A binder for this site has to recognize short stretches of strand beside loops rich in cysteine, asparagine and acidic residues, with few hydrophobic side chains among them. Burying such polar groups costs them their water, and the binder must offer something in return. The target is a YgiT-type zinc finger protein from Enterococcus, and the binder is an antibody Fv.

Target sequence: MKCNVCKTKMKDATTEIEVLVKGRKVKALNVPAYNCPNCDEIRMDELIEKLVQTYAKGSKEATFDFAEVKPRGVGITLGKK

Starting Fv: VH: QVQLKQSDAELVKPGASVKISCKASGYDFEDYHIHWVKQKPEQGLDWIGYINPEEGNTKYNEKFKDKVTLTADKSSSTASMHLNSLTSEDSAVYFCKRKDYAITYWGQGTTLTVSS VL: DILMTQSHKFMSTSVGDRVSITCKASQDIGYYLAWYQQKPGRSPKVLIYSARLSQTGVPDRFTGSGSGTDFTLTISNVQSEDLTDYFCQQGKSFPFTFGVGTKLELK

Structure prediction before any mutation:
């Protein structure tokens, strides 16, 4: 919740993260995170990090928008193709 | 769109004081700290300090503590830097900036010339 | 104060080359390092934050690496518009401090 550098209360934000999937670089856009309004500190929930890894593994694209990934209906399916 | 617009260049005499302003737009002014940076020609950059517009609290680089006073006016969304007792060593371009996790916004710079 | 050292004030290169600009911190700053580009008469533009993360809109030819005390900005396939000034900034502890810069010039 507080920044490790300046102790300022962190804000809800989005970030970009790059993931390696079998040697291929996949960029996730609009990933939920916390940022410091003063310095460079960025933090991300462990669950969100795991979902980014899962979505990246399912992505054929070099880039995907985390906010636009939809769970499949009955029996949730992450990432296709 | 986030914008930091700084006041015009200043030509002043030694011993005087000056105020350099930085008007923020495109976001809630209270939400982010404003940092100030000094750049002399052919020299590096110096971090001056910051102000939190929400609470008015500041932090100064020790080398500028007796030279600079930072203020923020919520009603006009304007951060200001006051420099006192000007000398030729204060001649520089001064920038305000706002940090965001993936994007840093800089003002266009204000050139201060201290000349007798 | 944390001293940021860029060992080369000037570096010569050609369009299409690969060049690496270095920055060394006087103490461990983890990943709290940013790389800036500055063209004459303009404000600085951040290229890399957290040592290795690209700011939105920065071309892929710019990559950052390193942690702790030794950091590198690598420009692959140098373009003519890349022939300008580059400097690092530590964001680990106050006062935040900058390297003096490296000017990239045409060979």
């Amino acid at each position: 919740m507080k920044c490790n550098v300046c102790k300022t209360k962190m804000k809800d934000a989005t970030t970009e993260i790059e993931v390696l999937v079998k040697g291929r670089k996949v960029k996730a856009l609009n990933v939920p995170a916390y940022n410091c309004p003063n310095c460079d500190e960025i933090r991300m929930d462990e669950l969100i990090e795991k979902l980014v890894q899962t979505y990246a593994k399912g992505s054929k694209e070099a880039t995907f928008d985390f906010a636009e990934v939809k769970p499949r209906g009955v029996g949730i399916t992450l990432g296709k193709k | 769109q986030v914008q930091l617009k700084q006041s015009d260049a200043e030509l002043v005499k030694p011993g005087a004081s000056v105020k350099i302003s930085c008007k923020a737009s495109g976001y809630d002014f209270e939400d982010y700290h404003i940092h100030w940076v000094k750049q002399k020609p052919e020299q590096g950059l110096d971090w001056i300090g910051y102000i939190n517009p929400e609470e008015g609290n500041t932090k100064y680089n020790e080398k500028f503590k007796d030279k600079v006073t930072l203020t923020a006016d919520k009603s006009s969304s304007t951060a200001s830097m006051h420099l006192n007792s000007l000398t030729s060593e204060d001649s520089a371009v001064y920038f305000c900036k706002r940090k965001d996790y993936a994007i840093t916004y800089w003002g266009q710079g204000t050139t201060l010339t201290v000349s007798s | 104060d944390i001293l940021m050292t860029q060992s080369h004030k000037f570096m010569s290169t050609s369009v299409g080359d690969r060049v690496s600009i270095t920055c060394k911190a006087s103490q461990d700053i983890g990943y709290y390092l940013a790389w800036y580009q500055q063209k004459p008469g303009r404000s600085p533009k951040v290229l890399i934050y957290s040592a290795r993360l690209s700011q939105t809109g920065v071309p892929d030819r710019f990559t950052g690496s390193g942690s702790g005390t030794d950091f590198t900005l690598t420009i692959s396939n140098v373009q003519s518009e890349d022939l300008t000034d580059y400097f690092c900034q530590q964001g680990k502890s106050f006062p935040f401090t900058f390297g003096v810069g490296t000017k990239l010039e045409l060979k």

Every structure and binding change here is a computational prediction, not an experimental observation. Binder residues carry HC or LC for heavy or light chain and are numbered sequentially along each, while unprefixed residues belong to the target. Each variant is built on the baseline, the best design up to that point.

The first variant combines HC H33F and HC T104R. The starting Fv cannot be placed reliably on the target, so the old residues have no assignable contacts. With these swaps, predicted binding improves, and the variant becomes the baseline. HC Phe33 lies against Thr8, Pro37 and Asn38 and makes a backbone-to-backbone hydrogen bond with Pro37, while HC Arg104 forms a salt bridge with Asp40. A nonpolar ring on proline and a cation on a carboxylate both make sense, though their contributions cannot be separated.

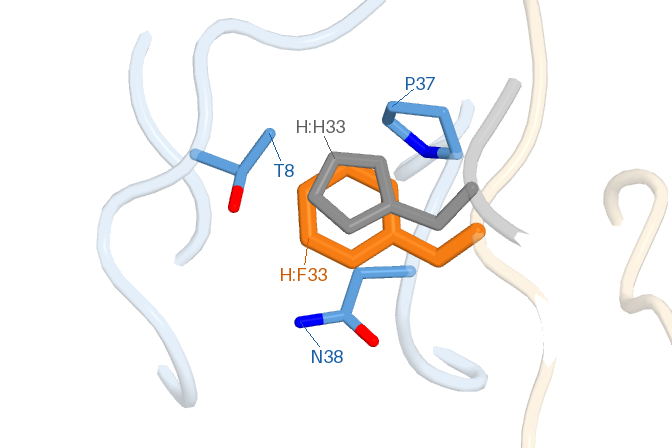
HC H33F, with the old side chain gray, the new one orange, and target Thr8, Pro37 and Asn38 blue. In every panel, a dashed line is a polar contact in that particular model; only those that persist from model to model count as bonds in the text.

HC D100H replaces an aspartate in CDR-H3 that only grazes Asn35. The prediction is essentially no change in binding, so the baseline stays. The histidine finds no lasting partner, which suggests that this side chain contributes little here.

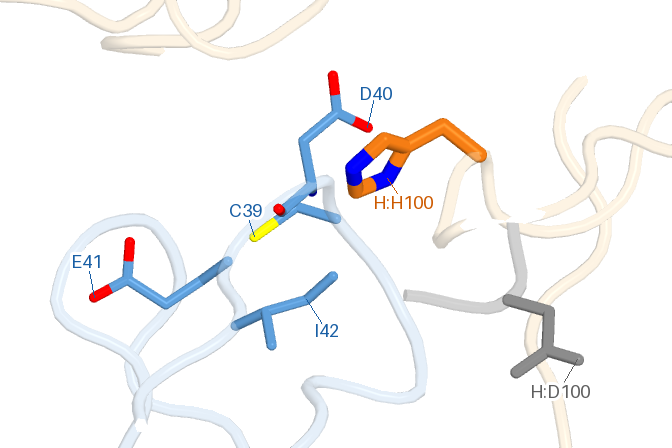
HC D100H near target Cys39 to Ile42, with the old binder superposed on the new pose.

HC Y50H changes the CDR-H2 tyrosine resting on Asn38. This form is predicted to perform worse than the baseline and is dropped. It has no dependable binding geometry. Since the swap is made alone, the tyrosine evidently matters, perhaps because its larger ring covers Asn38 better.

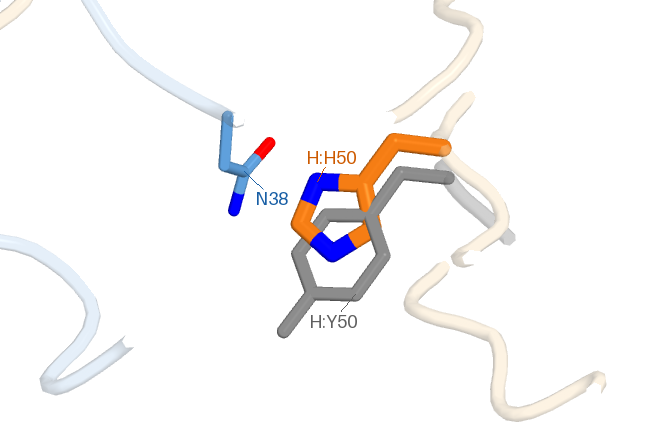
HC Y50H beside target Asn38.

HC Y50F alters the same neighbor of Asn38, while LC Y32W replaces a CDR-L1 tyrosine that touches Val5 and hydrogen bonds to Glu41. The variant is expected to fall far short of the baseline. Again the complex is poorly defined. Both positions stay aromatic but lose a hydroxyl, so either loss, or the bulk of tryptophan, could be responsible.

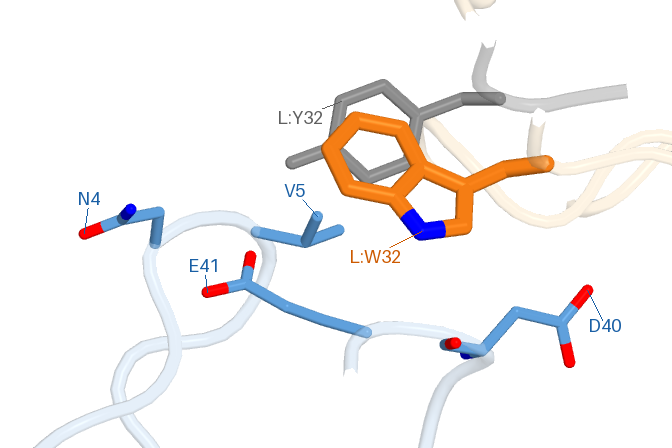
LC Y32W with target Asn4, Val5, Asp40 and Glu41.

Next, HC D31E accompanies the CDR-H3 swaps HC Y101I, HC A102R and HC I103T. The aspartate skims Lys11 and Pro37, the tyrosine sits on Thr15, Asn35 and Ile42, and the others make no persistent contact. Modelled binding improves, and all four swaps are carried forward. HC Arg102 now lies along Glu16 and forms a salt bridge with it, while HC Glu31 and HC Ile101 keep their predecessors' contacts and HC Thr103 has none. LC Phe94 also picks up Val5. The new charge pair is a plausible explanation, but it is not tested alone.

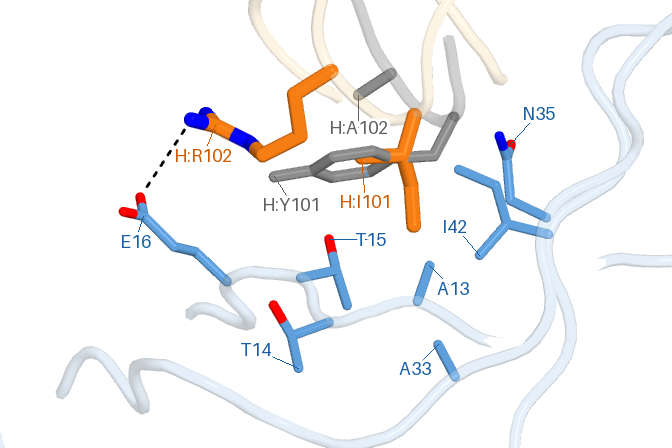
HC Y101I and HC A102R with target residues including Thr15, Glu16, Asn35 and Ile42.

HC R102Y and LC Y32H replace the arginine paired with Glu16 and the tyrosine on Val5 and Glu41. The prediction is sharply reduced binding. HC Tyr102 hydrogen bonds to the backbone of Thr14 and Thr15 but gives up Glu16, LC His32 hardly reaches its neighbors, and LC Phe94 leaves Val5. The new bonds apparently cannot repay the loosened hold on both glutamates.

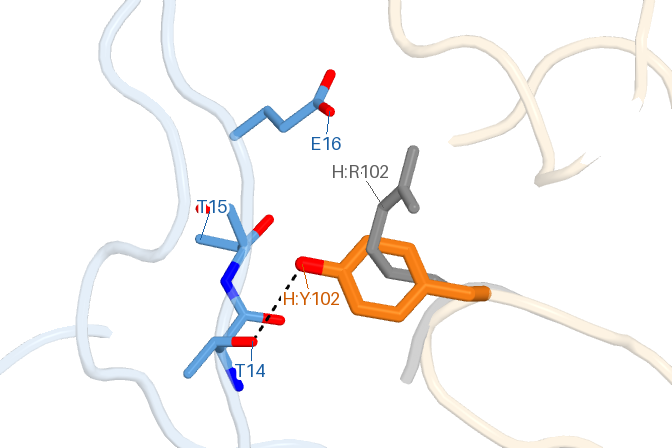
HC R102Y beside target Thr14, Thr15 and Glu16, with the old binder superposed on the new pose.

Another variant carries HC E30T, HC F33H, HC I101F and LC Y31S. Of the old residues, only HC Phe33, on Thr8, Pro37 and Asn38, and HC Ile101, on Thr15, Asn35 and Ile42, engage the target. In the model this form performs far worse than the baseline. HC Phe101 keeps the same neighbors, whereas HC His33 retains Asn38 and the backbone bond but no longer packs against Thr8 or Pro37. That lost packing is a reasonable suspect, although the other swaps may contribute.

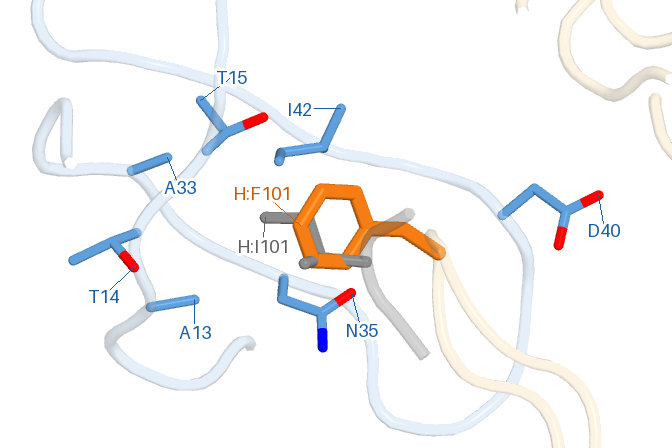
HC I101F among target residues including Thr15, Asn35 and Ile42.

HC E30T then appears with LC L53G and LC F96L. Here only LC Phe96, in CDR-L3, touches the target, at Val5. The variant is expected to surpass the baseline, and it takes over. None of the new residues holds a contact, and LC Phe94 also loses Val5. Elsewhere, HC Glu31 gains a salt bridge with Lys11, HC Lys99 settles against Asn35, and HC Asp100 hydrogen bonds to Asn35. The benefit may be indirect, through a small adjustment that favors the heavy chain.

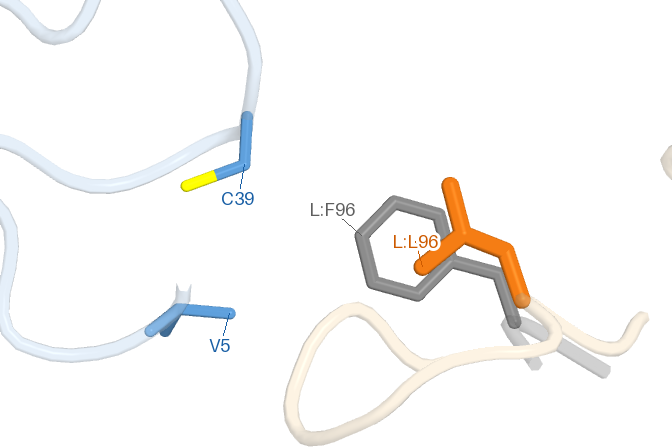
LC F96L near target Val5 and Cys39.

LC Q55S shortens a CDR-L2 residue with no stable target contact. When it is introduced, predicted binding improves, so it joins the baseline. The serine makes no contact either, and the hydrogen bond from HC Asp100 to Asn35 disappears. The contacts do not explain this gain.

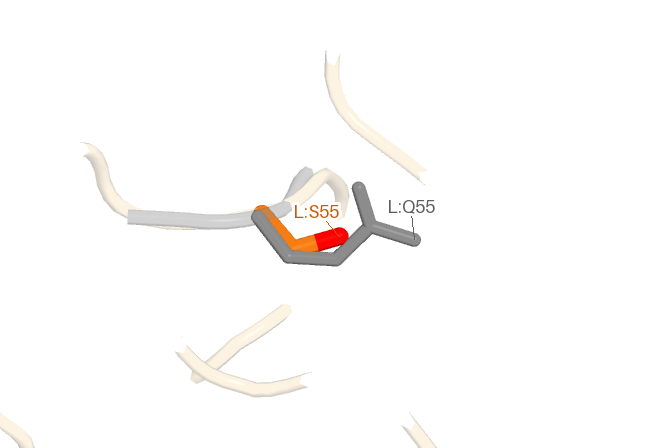
LC Q55S, with no target residue close enough to draw.

HC N57S, HC I101L, HC R102A and HC T103P come together. The isoleucine occupies the patch of Thr15, Asn35 and Ile42, the arginine engages Thr15 and Glu16, and the others lack steady partners. The computed result is much weaker binding. Leucine covers the same patch, but alanine cannot reach Glu16. HC Tyr32 also loses Lys11, LC Tyr49 loses Ile42 and LC Gln89 loses Asp40. The missing salt bridge probably hurts, and proline may distort CDR-H3.

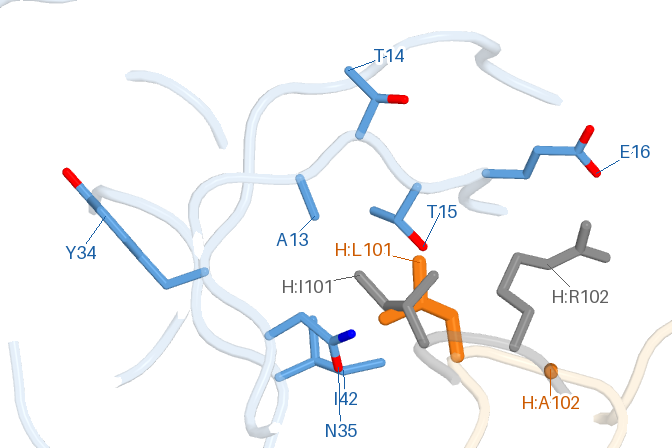
HC I101L and HC R102A with target residues including Thr15, Glu16, Asn35 and Ile42.

HC Y32I, HC H35T, LC K92L and LC F94L span CDR-H1 and CDR-L3. HC Tyr32 leans on Lys11 and Pro37, HC His35 hydrogen bonds to the side chain and backbone of Asn38, LC Lys92 brushes Val5, and LC Phe94 covers Cys6. This form is predicted to bind far less well than the baseline. No trustworthy complex emerges, possibly because replacing the rings with smaller groups removes several supports at once.

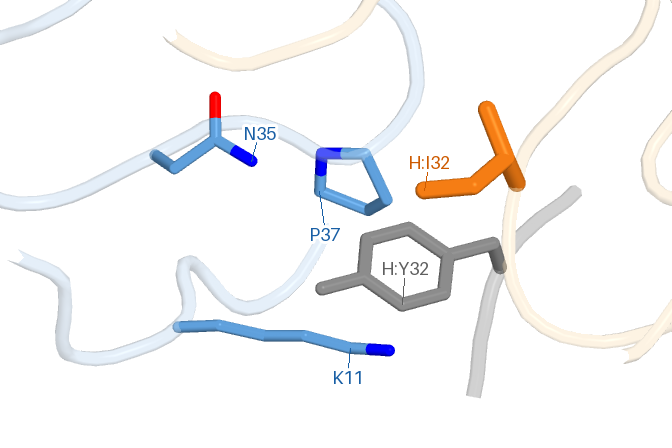
HC Y32I with target Lys11, Asn35 and Pro37.

HC H35Q and LC G91H change the histidine bonded to Asn38 and a glycine just within reach of Val5 and Asp40. The variant is expected to fall short of the baseline. Glutamine preserves the bonds to Asn38 and LC His91 presses against Asp40, but LC Gln89 loses its bond to Asp40 and HC Phe33 its packing on Pro37. Added bulk beside Asp40 may disturb an existing fit.

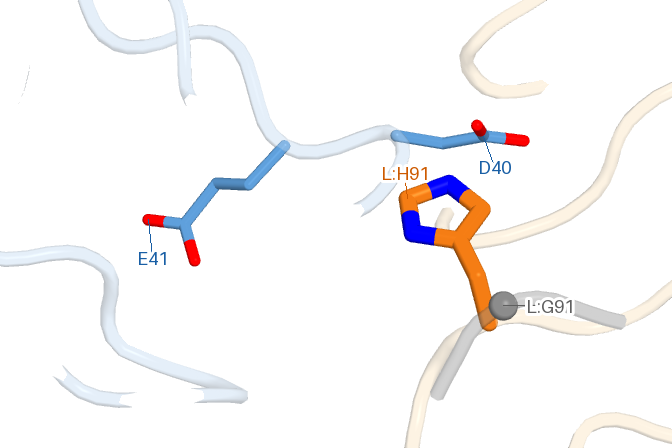
LC G91H beside target Asp40 and Glu41.

HC E31K, HC F33L and LC Y49I replace the partner of Lys11, the ring over Thr8, Pro37 and Asn38, and a framework tyrosine on Ile42. With these swaps, modelled binding declines steeply. The Fv shifts: HC Leu33 meets Pro37 and Asp40, HC Lys31 bonds through its backbone to Asn35, and LC Ile49 is out of contact. HC Tyr32 moves off Lys11 and Pro37 toward Thr14, Asn35 and Ile42. Charge reversal near Lys11 and the loss of aromatic surface could each drive the displacement.

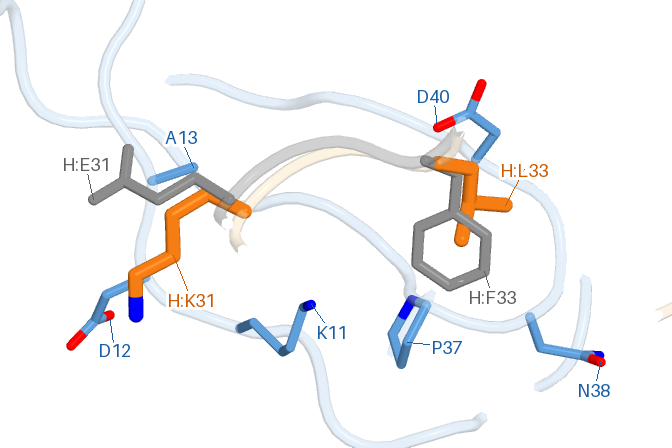
HC F33L and HC E31K near target Lys11, Pro37, Asn38 and Asp40, with the old binder superposed on the new pose.

LC S50P alters a CDR-L2 serine at the fringe of Asp40 and Ile42. The prediction is reduced binding. Proline does rest against Asp40, but it has no hydrogen bond donor to offer a carboxylate and restricts the backbone, either of which might outweigh the contact.

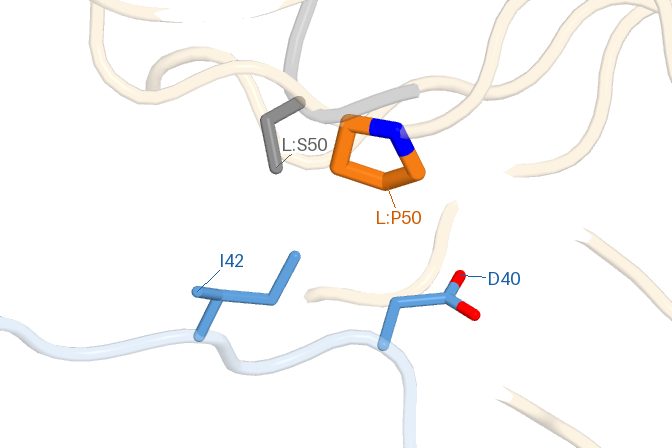
LC S50P with target Asp40 and Ile42.

HC K99V is paired with HC D100H. The aspartate only grazes Asn35, while the lysine hydrogen bonds to Asn35 and the backbone of Cys36, Cys39 and Glu41, and lies along Cys39 and Asp40. In the model this form performs far worse than the baseline. Valine merely touches Asn38, the histidine stays marginal, and contacts with Thr15 are lost. Because HC D100H alone is neutral on an earlier baseline, the likelier cause is removing the ammonium group, which suits a cluster of backbone carbonyls.

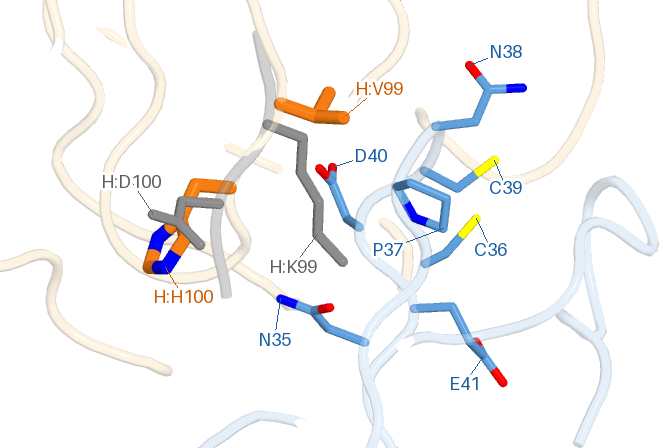
HC K99V and HC D100H along target Asn35 to Glu41.

HC E31W, HC Y32L, HC R104N and LC Y49K change, respectively, the salt bridge partner of Lys11, the ring on Lys11 and Pro37, the salt bridge partner of Asp40, and the ring on Ile42. Expected binding falls far below the baseline. HC Trp31 touches Lys11 without pairing its charge, HC Leu32 keeps only Pro37, and HC Asn104 scarcely reaches Asp40. LC Lys49 makes its own salt bridge with Asp40, apparently too little to compensate.

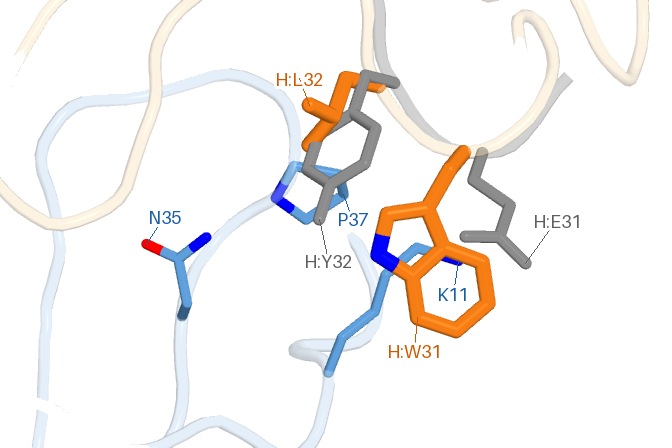
HC E31W and HC Y32L with target Lys11, Asn35 and Pro37.

HC Y50N, HC K99G, HC R102K and LC Y49S replace the ring on Asn38, the lysine bonded to the target's loop backbone, the arginine on Glu16 and the ring on Ile42. When they are introduced, predicted binding drops greatly. HC Asn50 hydrogen bonds to Asn38, HC Gly99 to the Cys39 backbone and HC Lys102 to Thr15, while LC Ser49 has no steady partner. The salt bridges to Glu16 and Asp40 are both gone, and scattered hydrogen bonds seem a poor substitute.

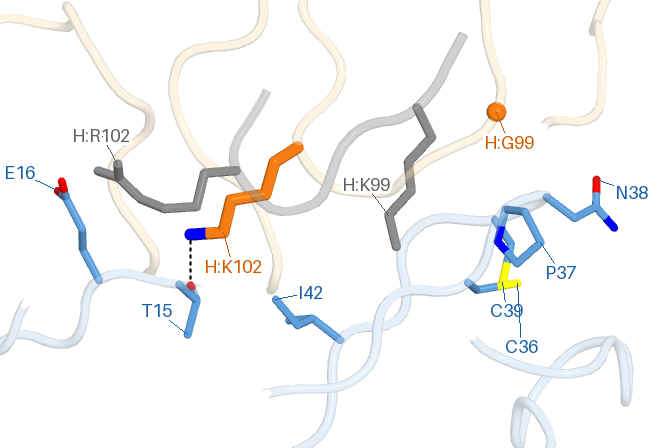
HC K99G and HC R102K with target residues including Thr15, Glu16, Cys36 and Cys39.

HC Y32V, HC F33S and HC R102H change the two rings around Pro37 and the arginine on Thr15 and Glu16. The prediction is a large reduction in binding. HC Val32 keeps Pro37 but not Lys11, HC Ser33 keeps the backbone bond but trades its packing for a hydrogen bond to Asn38, and HC His102 touches Glu16 without a salt bridge. HC Glu31 also loses its pairing with Lys11. Smaller side chains and lost charge pairs probably share the cost.

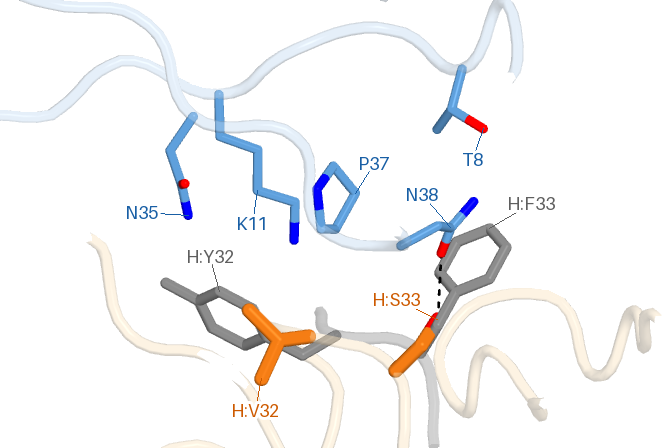
HC F33S and HC Y32V with target Thr8, Lys11, Asn35, Pro37 and Asn38.

The best design overall is therefore the baseline established by LC Q55S, predicted to bind far better than the start and with a well-defined interface. It carries HC D31E, H33F, Y101I, A102R, I103T, T104R and E30T, together with LC L53G, Q55S and F96L.

Final Fv: VH: QVQLKQSDAELVKPGASVKISCKASGYDFTEYFIHWVKQKPEQGLDWIGYINPEEGNTKYNEKFKDKVTLTADKSSSTASMHLNSLTSEDSAVYFCKRKDIRTRYWGQGTTLTVSS VL: DILMTQSHKFMSTSVGDRVSITCKASQDIGYYLAWYQQKPGRSPKVLIYSARGSSTGVPDRFTGSGSGTDFTLTISNVQSEDLTDYFCQQGKSFPLTFGVGTKLELK

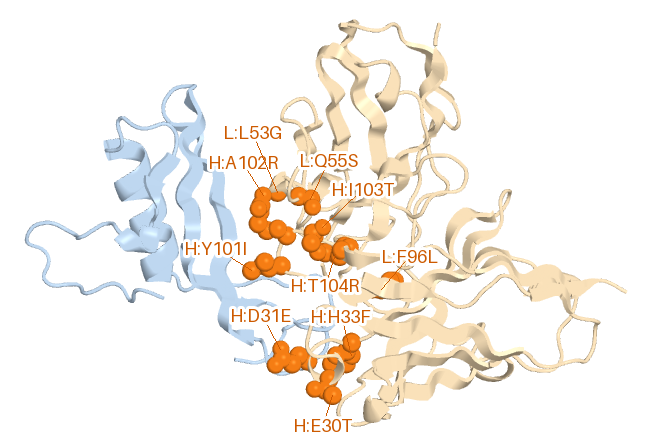
The final complex, with the target pale blue, the binder pale orange, and side chains that differ from the start as orange spheres.

The predictions favor a positively charged CDR-H3: HC Lys99 for the backbone of the target's cysteine-bearing loop, HC Arg102 for Glu16 and HC Arg104 for Asp40, with a hydrophobic residue such as HC Ile101 over Thr15, Asn35 and Ile42. Around Pro37 and Asn38 they favor the rings of HC Tyr32, HC Phe33 and HC Tyr50 and hydrogen bonding from HC His35, with acidic HC Glu31 facing Lys11. The light chain adds LC Tyr32 on Val5 and Glu41, LC Tyr49 on Ile42, LC Gln89 on Asp40 and LC Phe94 on Cys6. Of these residues only HC Tyr50 is tested alone, so the rest are inferred from contacts and grouped swaps. The predictions argue against shrinking those rings, removing or reversing the paired charges, placing proline at LC position 50 and, more tentatively, adding bulk at LC position 91.